# Side-chain replacements in a minibinder against an Mrr domain protein

The target was a restriction endonuclease type IV Mrr domain-containing protein from Pseudomonadota.

Target sequence: MKIEDLNYNAFSERELKPYSKRAPDFSGRFIRWFLENIYRLEEIDADDACVDAKHDKGVDAIYVDDVAETVYIIQAKTKIKDSAEFGDTEIKEFFGTLQQFDSKNKIDEVYSETKNDKLKQTIARTGLASKVDSGYDVLGIFISNARANDDAKAILAKLPKIKHL

Starting binder: MYLDLVAVFVTPDDDDEVRVSVSLDPRGDKIKASIYIYDKDDGTWRTFYSYGDDDEDFEIIFFILIQIAIAFKRRRRRRRR

Predicted complex (target, then binder):
Amino acid sequence: MKIEDLNYNAFSERELKPYSKRAPDFSGRFIRWFLENIYRLEEIDADDACVDAKHDKGVDAIYVDDVAETVYIIQAKTKIKDSAEFGDTEIKEFFGTLQQFDSKNKIDEVYSETKNDKLKQTIARTGLASKVDSGYDVLGIFISNARANDDAKAILAKLPKIKHL
Amino acid sequence: MYLDLVAVFVTPDDDDEVRVSVSLDPRGDKIKASIYIYDKDDGTWRTFYSYGDDDEDFEIIFFILIQIAIAFKRRRRRRRR
């Protein structure tokens, strides 16, 4: 990707174009792009990781790396503006989402309560609850095409540890 | 448009947590990559900068910066053992 493509329209039309048949919107294409180009996942693994839930606080992708013994909980927030920011509200929501996956009991609650079939299937397929219970690390990732402002950086330092929320 | 990431590395059995912010910032015909690492245990920020060309290098830099943050967390845990 070239610097001239670091704008919403060019990124959407050029970088995300190959993903247009795999996801209907910018957000679903952006997450697949991230998984394939940054995390170097194969197409099948990237598609399997994506949760097709509409979210107002939700998880966008889940990936389990058994070699690293790490669970990835991925949330994306996308904006249609080139100069958009995200702040402390987005960080607090992200921490709240991540907190729901920090133990077997909490993951089991998500499994039982969710009405999203893909999320339910993904939790079961990956063995997420048992793997976290066995000691896998949890790596929460928030990715955005917006910039963290000073409030986001400040709250990132101030929030209690996930276990203490 | 930007490309920003926040990562939180949590070990559920330990009271350890590392938080990372990675930003890609267009600077003329180059991209500046910035890493901010917050060690929640000692309450300090560490900052690293990298300066890349406008080709595919920034995607590789972004991935490497995430891996460095993960390795930093694991190195600290081993010192405690």

All the structures and binding outcomes here were predicted by computation, and none was measured.

## V to W at position 6, V to N at position 8, R to Y at position 74

This mutant was predicted to be severely damaging relative to the starting binder, our template, and could not be placed reliably on the target. In the template's first strand, V6 lay against target F86, I91 and L156, and V8 against target F94, F95 and L98. Binder R74 hydrogen-bonded to the backbone of target A68. Tryptophan may have crowded its site, or asparagine may have been too polar for its neighbours. The template stayed.

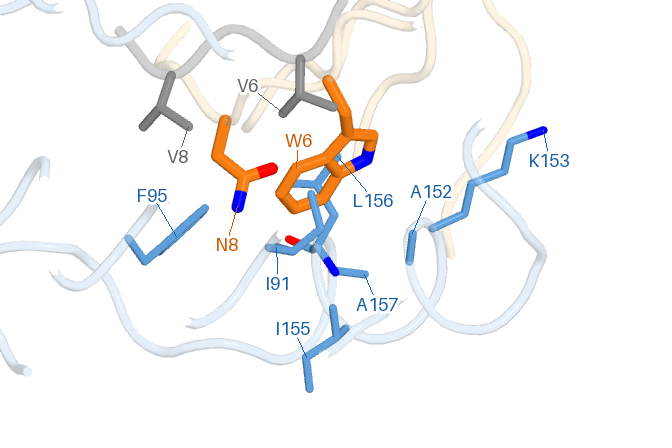
V to W at position 6 and V to N at position 8, overlaid on the template's pose near target I91, F95 and L156, with old side chains gray, new ones orange and target residues blue. Dashes in these pictures mark polar contacts in a single prediction; only those that persist from model to model count as bonds in the text.

## M to R at position 1, E to L at position 56

The pair was predicted to be very damaging, leaving no credible complex. Binder M1 had nestled against target L6, N7, F11 and N145, whereas binder E56 only grazed target M1. Putting a charge in methionine's partly hydrophobic site seemed the likelier problem.

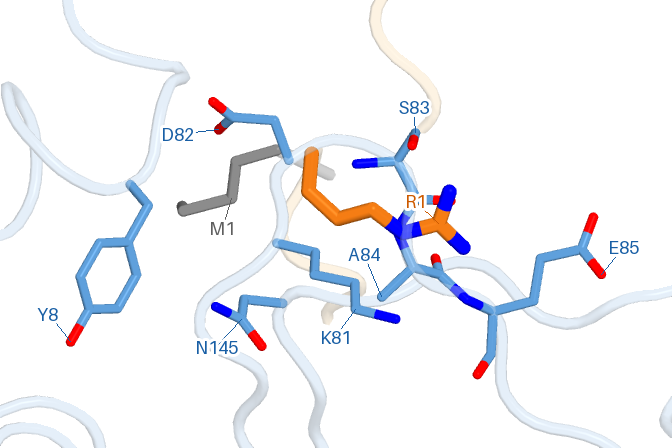
M to R at position 1, overlaid on the template's pose near target Y8, D82 and N145.

## L to A at position 5, Y to F at position 36, D to Y at position 54

Here the predicted effect was strongly damaging, and the binder's placement became uncertain. Its first-strand L5 had rested on target F34, I141 and I143, a hydrophobic patch that alanine probably could not fill. Binder Y36 had only brushed target K153, while loop residue D54 had touched target I3.

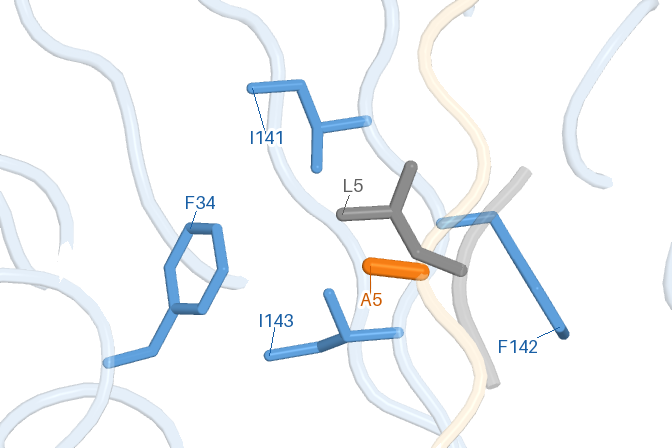
L to A at position 5, with target F34, I141 and I143.

## D to N at position 25, F to N at position 58, I to V at position 66

These replacements were predicted to be highly damaging, with no dependable pose. Binder D25 had formed a salt bridge with target R147, which neutral asparagine cannot do. In the binder's helix, F58 had met target M1 and I66 had met target Y39, so lost hydrophobic surface may also have mattered.

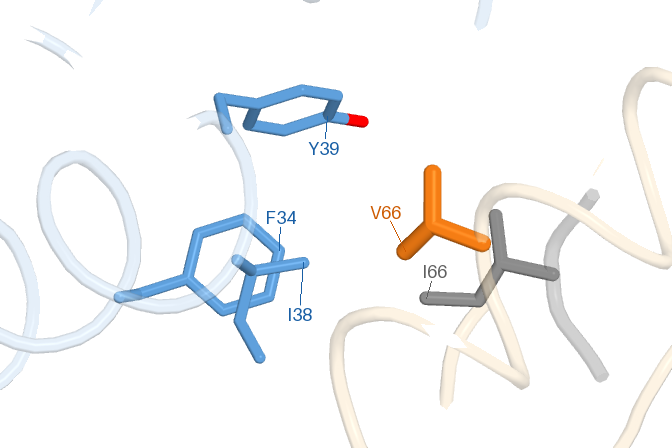
I to V at position 66, with target F34, I38 and Y39.

## L to N at position 24, I to L at position 31, D to R at position 55

The prediction was again severely damaging, and no convincing complex emerged. In the binder's third strand, I31 had leaned on target I3 and L6. Binder L24 had scarcely reached target R147, and binder D55 had only skimmed target M1 and K2. Such modest contacts did not explain so large a loss.

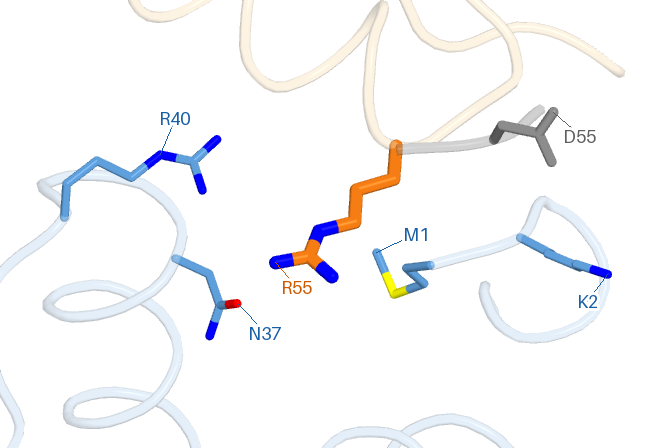
D to R at position 55, overlaid on the template's pose near target M1 and K2.

## R to I at position 19, Y to R at position 38

Together, these were predicted to be very damaging, leaving the pose unresolved. Consider what binder R19 had done from the second strand: it lay along target F95, L156 and L159 and hydrogen-bonded to the target backbone at L156, L159 and P160. An isoleucine side chain cannot make those bonds, which may account for the loss. Binder Y38 also gave up the ring that had covered target A157.

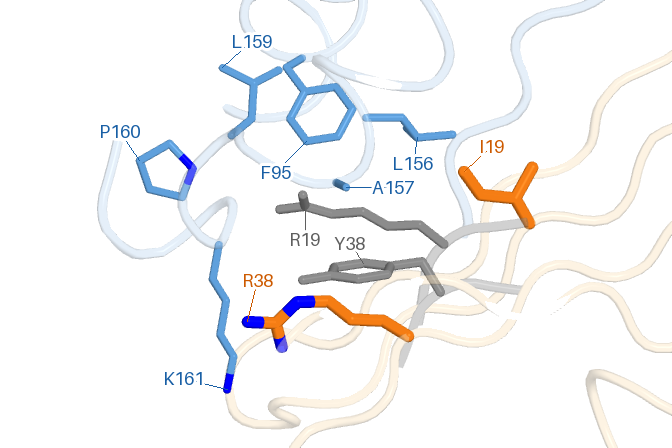
R to I at position 19 and Y to R at position 38, overlaid on the template's pose near target L156, A157 and L159.

## Y to H at position 2, L to E at position 24, P to K at position 26

This combination was predicted to be strongly damaging and had no trustworthy placement. Binder Y2 had rested against target S83, A146 and R147, and binder P26 against target I3. Position 24 lay just within reach of target R147, but any attraction from the new glutamate apparently failed to compensate.

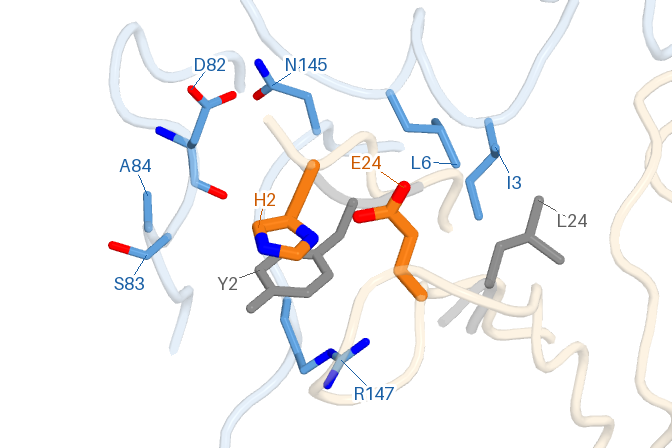
Y to H at position 2 and L to E at position 24, overlaid on the template's pose near target S83, N145 and R147.

## D to R at position 4, L to Q at position 5, D to E at position 15

A severely damaging effect was predicted, without a reliable complex to inspect. Binder D4 had sat against target F86 and R147, so arginine may have met charge repulsion. Glutamine at position 5 offered a polar group to target F34, I141 and I143. In the binder's loop, D15 had hydrogen-bonded to target K161 and H164. Any of the replacements could have contributed.

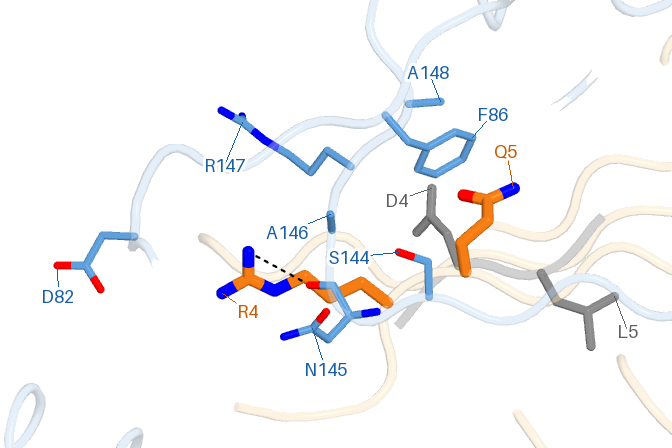
D to R at position 4 and L to Q at position 5, with target F86, S144 and R147.

## P to L at position 12, Y to F at position 38, E to K at position 59

These changes were predicted to be highly damaging, and the binding mode was left in doubt. Binder E59 had lain near the like charge of target E15, so lysine might have seemed helpful, but E59 also touched target W33 and I38. Binder P12 had brushed target Y136, D137 and K163, and binder Y38 had contacted target A157. No clear cause stood out.

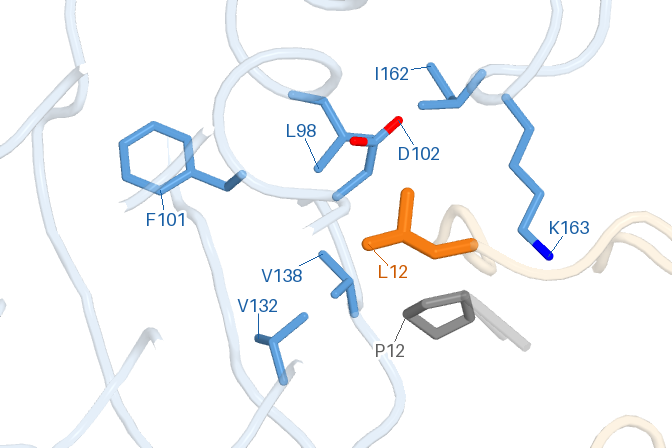
P to L at position 12, overlaid on the template's pose near target V138, I162 and K163.

## V to I at position 6, D to P at position 15

This mutant was predicted to be damaging, though less drastically. Binder I6 kept valine's contacts with target F86 and L156 and its backbone pairing with F142, while trading packing against I91 for F142. Binder P15 lost the hydrogen bonds to target K161 and H164, and binder Y38 and K40 lost contacts around target A157. Proline may have distorted the loop, but it was not tested alone. The starting binder remained the template.

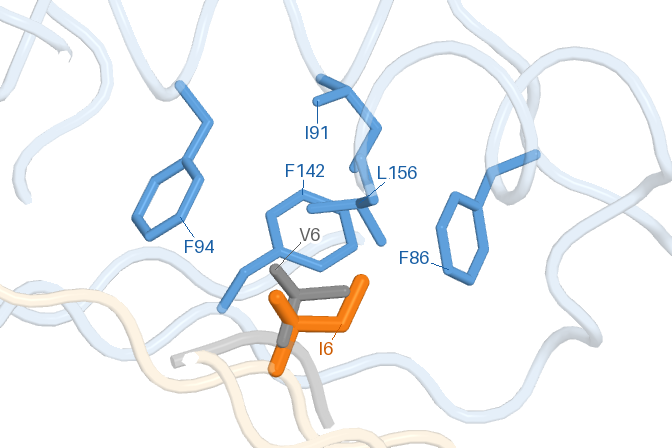
V to I at position 6, with target F86, I91, F142 and L156.

## F to Q at position 9, R to G at position 19, E to T at position 59

The set was predicted to be very damaging and yielded no believable pose. Binder F9 had covered target D137 and L139, and binder E59 had met target W33 and I38. Glycine at position 19 removed the side chain that reached the target backbone around L159, and may also have loosened the binder's strand.

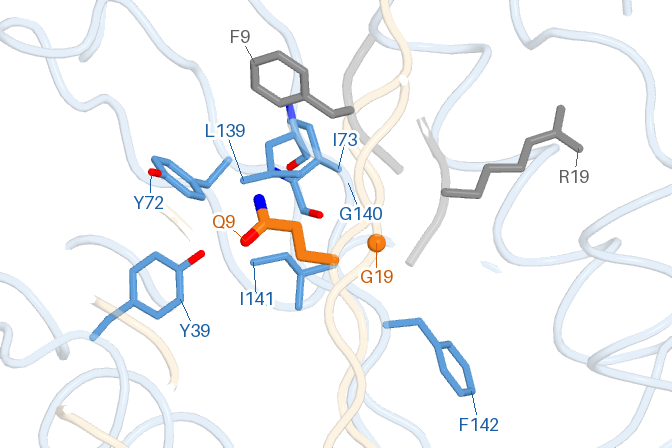
R to G at position 19 and F to Q at position 9, overlaid on the template's pose near target L139, G140 and I141.

## A to Q at position 7, T to Y at position 11, Y to L at position 38

Once more, the predicted outcome was strongly damaging, with placement uncertain. Binder A7 had lightly touched target L139 and G140, and binder T11 had grazed target D137 and K163. Larger residues may not have fitted there, or leucine may have been a poor substitute for tyrosine against target A157.

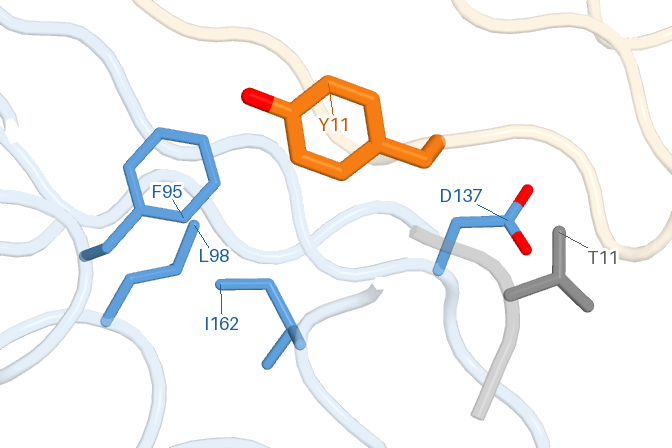
T to Y at position 11, overlaid on the template's pose near target L98, D137 and I162.

## D to R at position 14, D to E at position 16, E to A at position 17

These loop replacements were predicted to be severely damaging, leaving no dependable complex. Binder E17 had lain against target K161 and I162 and hydrogen-bonded to the latter's backbone. Binder D14 and D16 had just reached target K163 and K161, respectively. A less acidic loop plausibly suited those lysines less well.

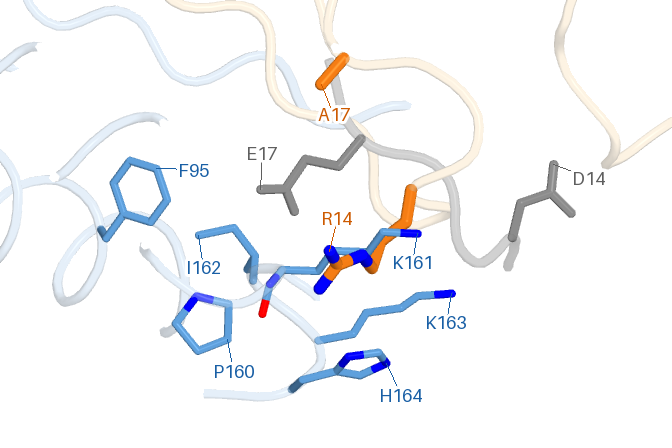
D to R at position 14 and E to A at position 17, overlaid on the template's pose near target K161, I162 and K163.

## V to I at position 6, K to P at position 40, F to R at position 63

This mutant was predicted to be advantageous and became the template. From the binder's helix, R63 kept the contact with target I38 and added a hydrogen bond to the backbone of target N37, despite the like charge of target R40 nearby. Binder P40 still touched target K161 but gave up lysine's bonds to the target backbone at A157 and L159. Binder P26 and F58 gained packing against target L6.

Notice that binder I6 made the same contacts as it had alongside proline at position 15. The opposite outcomes therefore probably reflected its companion replacements.

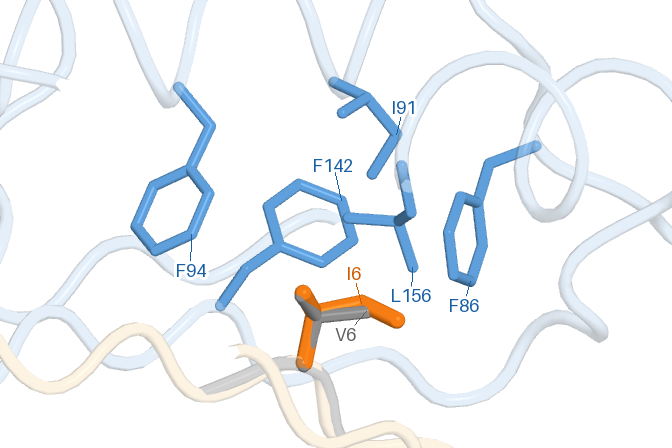
V to I at position 6, with target F86, F142 and L156.

## V to L at position 8, E to S at position 17, E to A at position 56

Against the new template, these were predicted to be highly damaging, with no reliable pose, and were dropped. Leucine preserved the hydrophobic character facing target F94, F95 and L98, though its shape may have fitted poorly. Serine may have been too short to retain binder E17's bond to the backbone of target I162. Binder E56 had hardly contacted target M1.

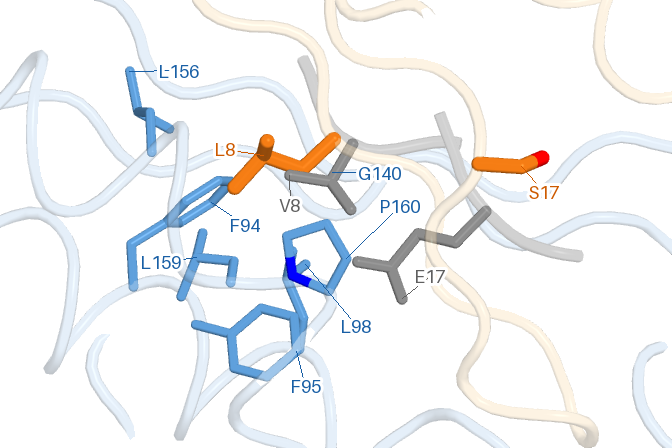
V to L at position 8 and E to S at position 17, with target F94, F95, L98 and P160.

## D to T at position 4, K to R at position 30

The pair was predicted to be advantageous, and both joined the template. Binder T4 kept its packing against target F86 and its backbone pairing with S144. It hydrogen-bonded to the target backbone at A146 instead of A148 and no longer leaned on A146 or R147. Threonine suits a strand, which may have helped. Binder R30, like the lysine, only brushed target I3.

Farther away, binder T11 and D14 gained hydrogen bonds to target V138 and K161, respectively, while binder P12 lost its bond to target K163 and binder E17 its packing against target K161.

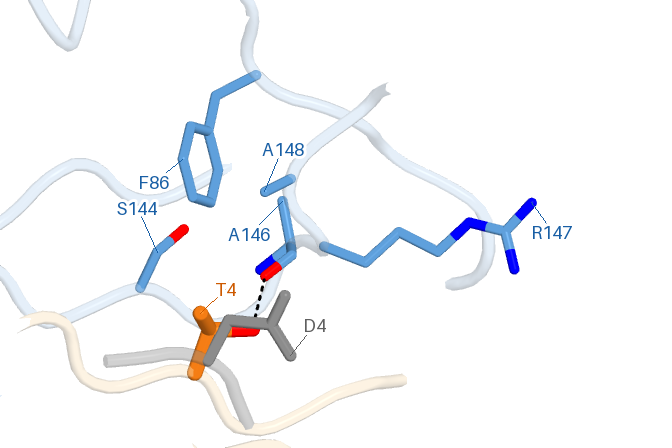
D to T at position 4, with target F86, S144, A146 and A148.

## V to M at position 8, P to K at position 12, F to V at position 58

An advantageous effect was predicted, and these replacements were carried forward. Binder M8 retained the contacts with target F94, F95 and L98, perhaps fitting through its flexibility. Where proline had simply rested on target D137, binder K12 formed a salt bridge, and it also bonded to the backbone of target G135. Binder V58 stayed against target M1 and exchanged target L6 and F11 for I3.

Binder T11 left target V138 to pair with the target backbone at I162 and H164. Binder V10 gained contact with target H164, and binder D14 lost its bond to target K161. No single replacement could be given the credit.

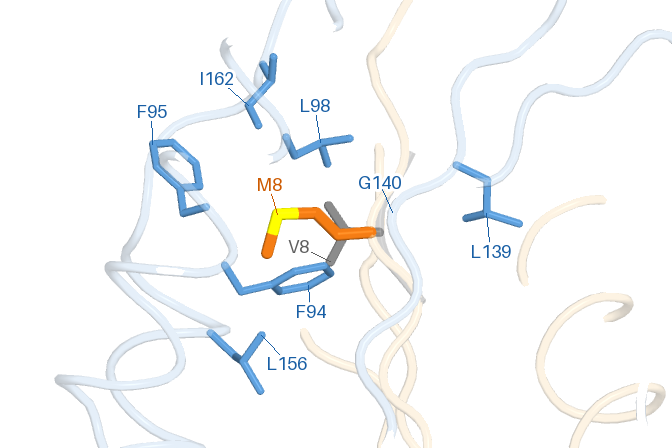
V to M at position 8, with target F94, F95 and L98.

## The resulting design and what the target wanted

That last mutant was the best overall, predicted to be strongly advantageous over the start. It carried T4, I6, M8, K12, R30, P40, V58 and R63.

Final binder: MYLTLIAMFVTKDDDDEVRVSVSLDPRGDRIKASIYIYDPDDGTWRTFYSYGDDDEDVEIIFRILIQIAIAFKRRRRRRRR

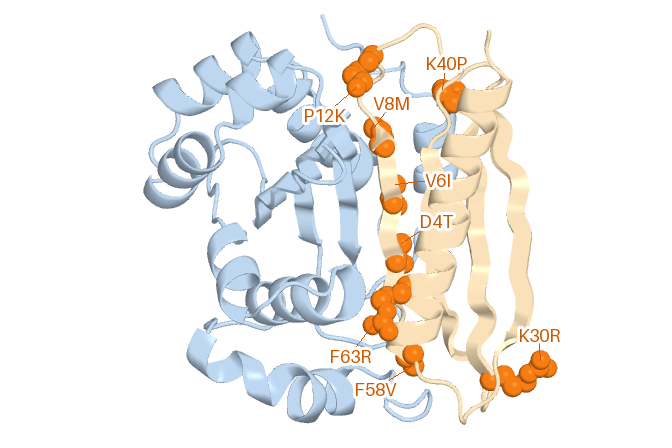
The whole final complex, with the target pale blue, the binder pale orange and side chains that differ from the start as orange spheres.

So what did the predictions favor? At the centre was a binder strand paired with the target backbone from V138 to N145. It presented hydrophobic side chains at positions 3, 5, 6 and 8 and threonine at position 4, with M1 and Y2 packed just ahead of it.

Around that strand, the favored designs had lysine at position 12 beside target D137, acidic residues at 16 and 41 facing target K161, and arginines at 19 and 63 reaching the target backbone. Tyrosine at 38 covered target A157, and the binder's helix rested on target I38.

The predictions argued against shrinking the strand's hydrophobic residues or making them polar, and against tryptophan at 6, arginine at 1 or 4, removing R19, or stripping acid from the loop at 14 to 17. Because every mutant combined replacements, each of these preferences remained an inference.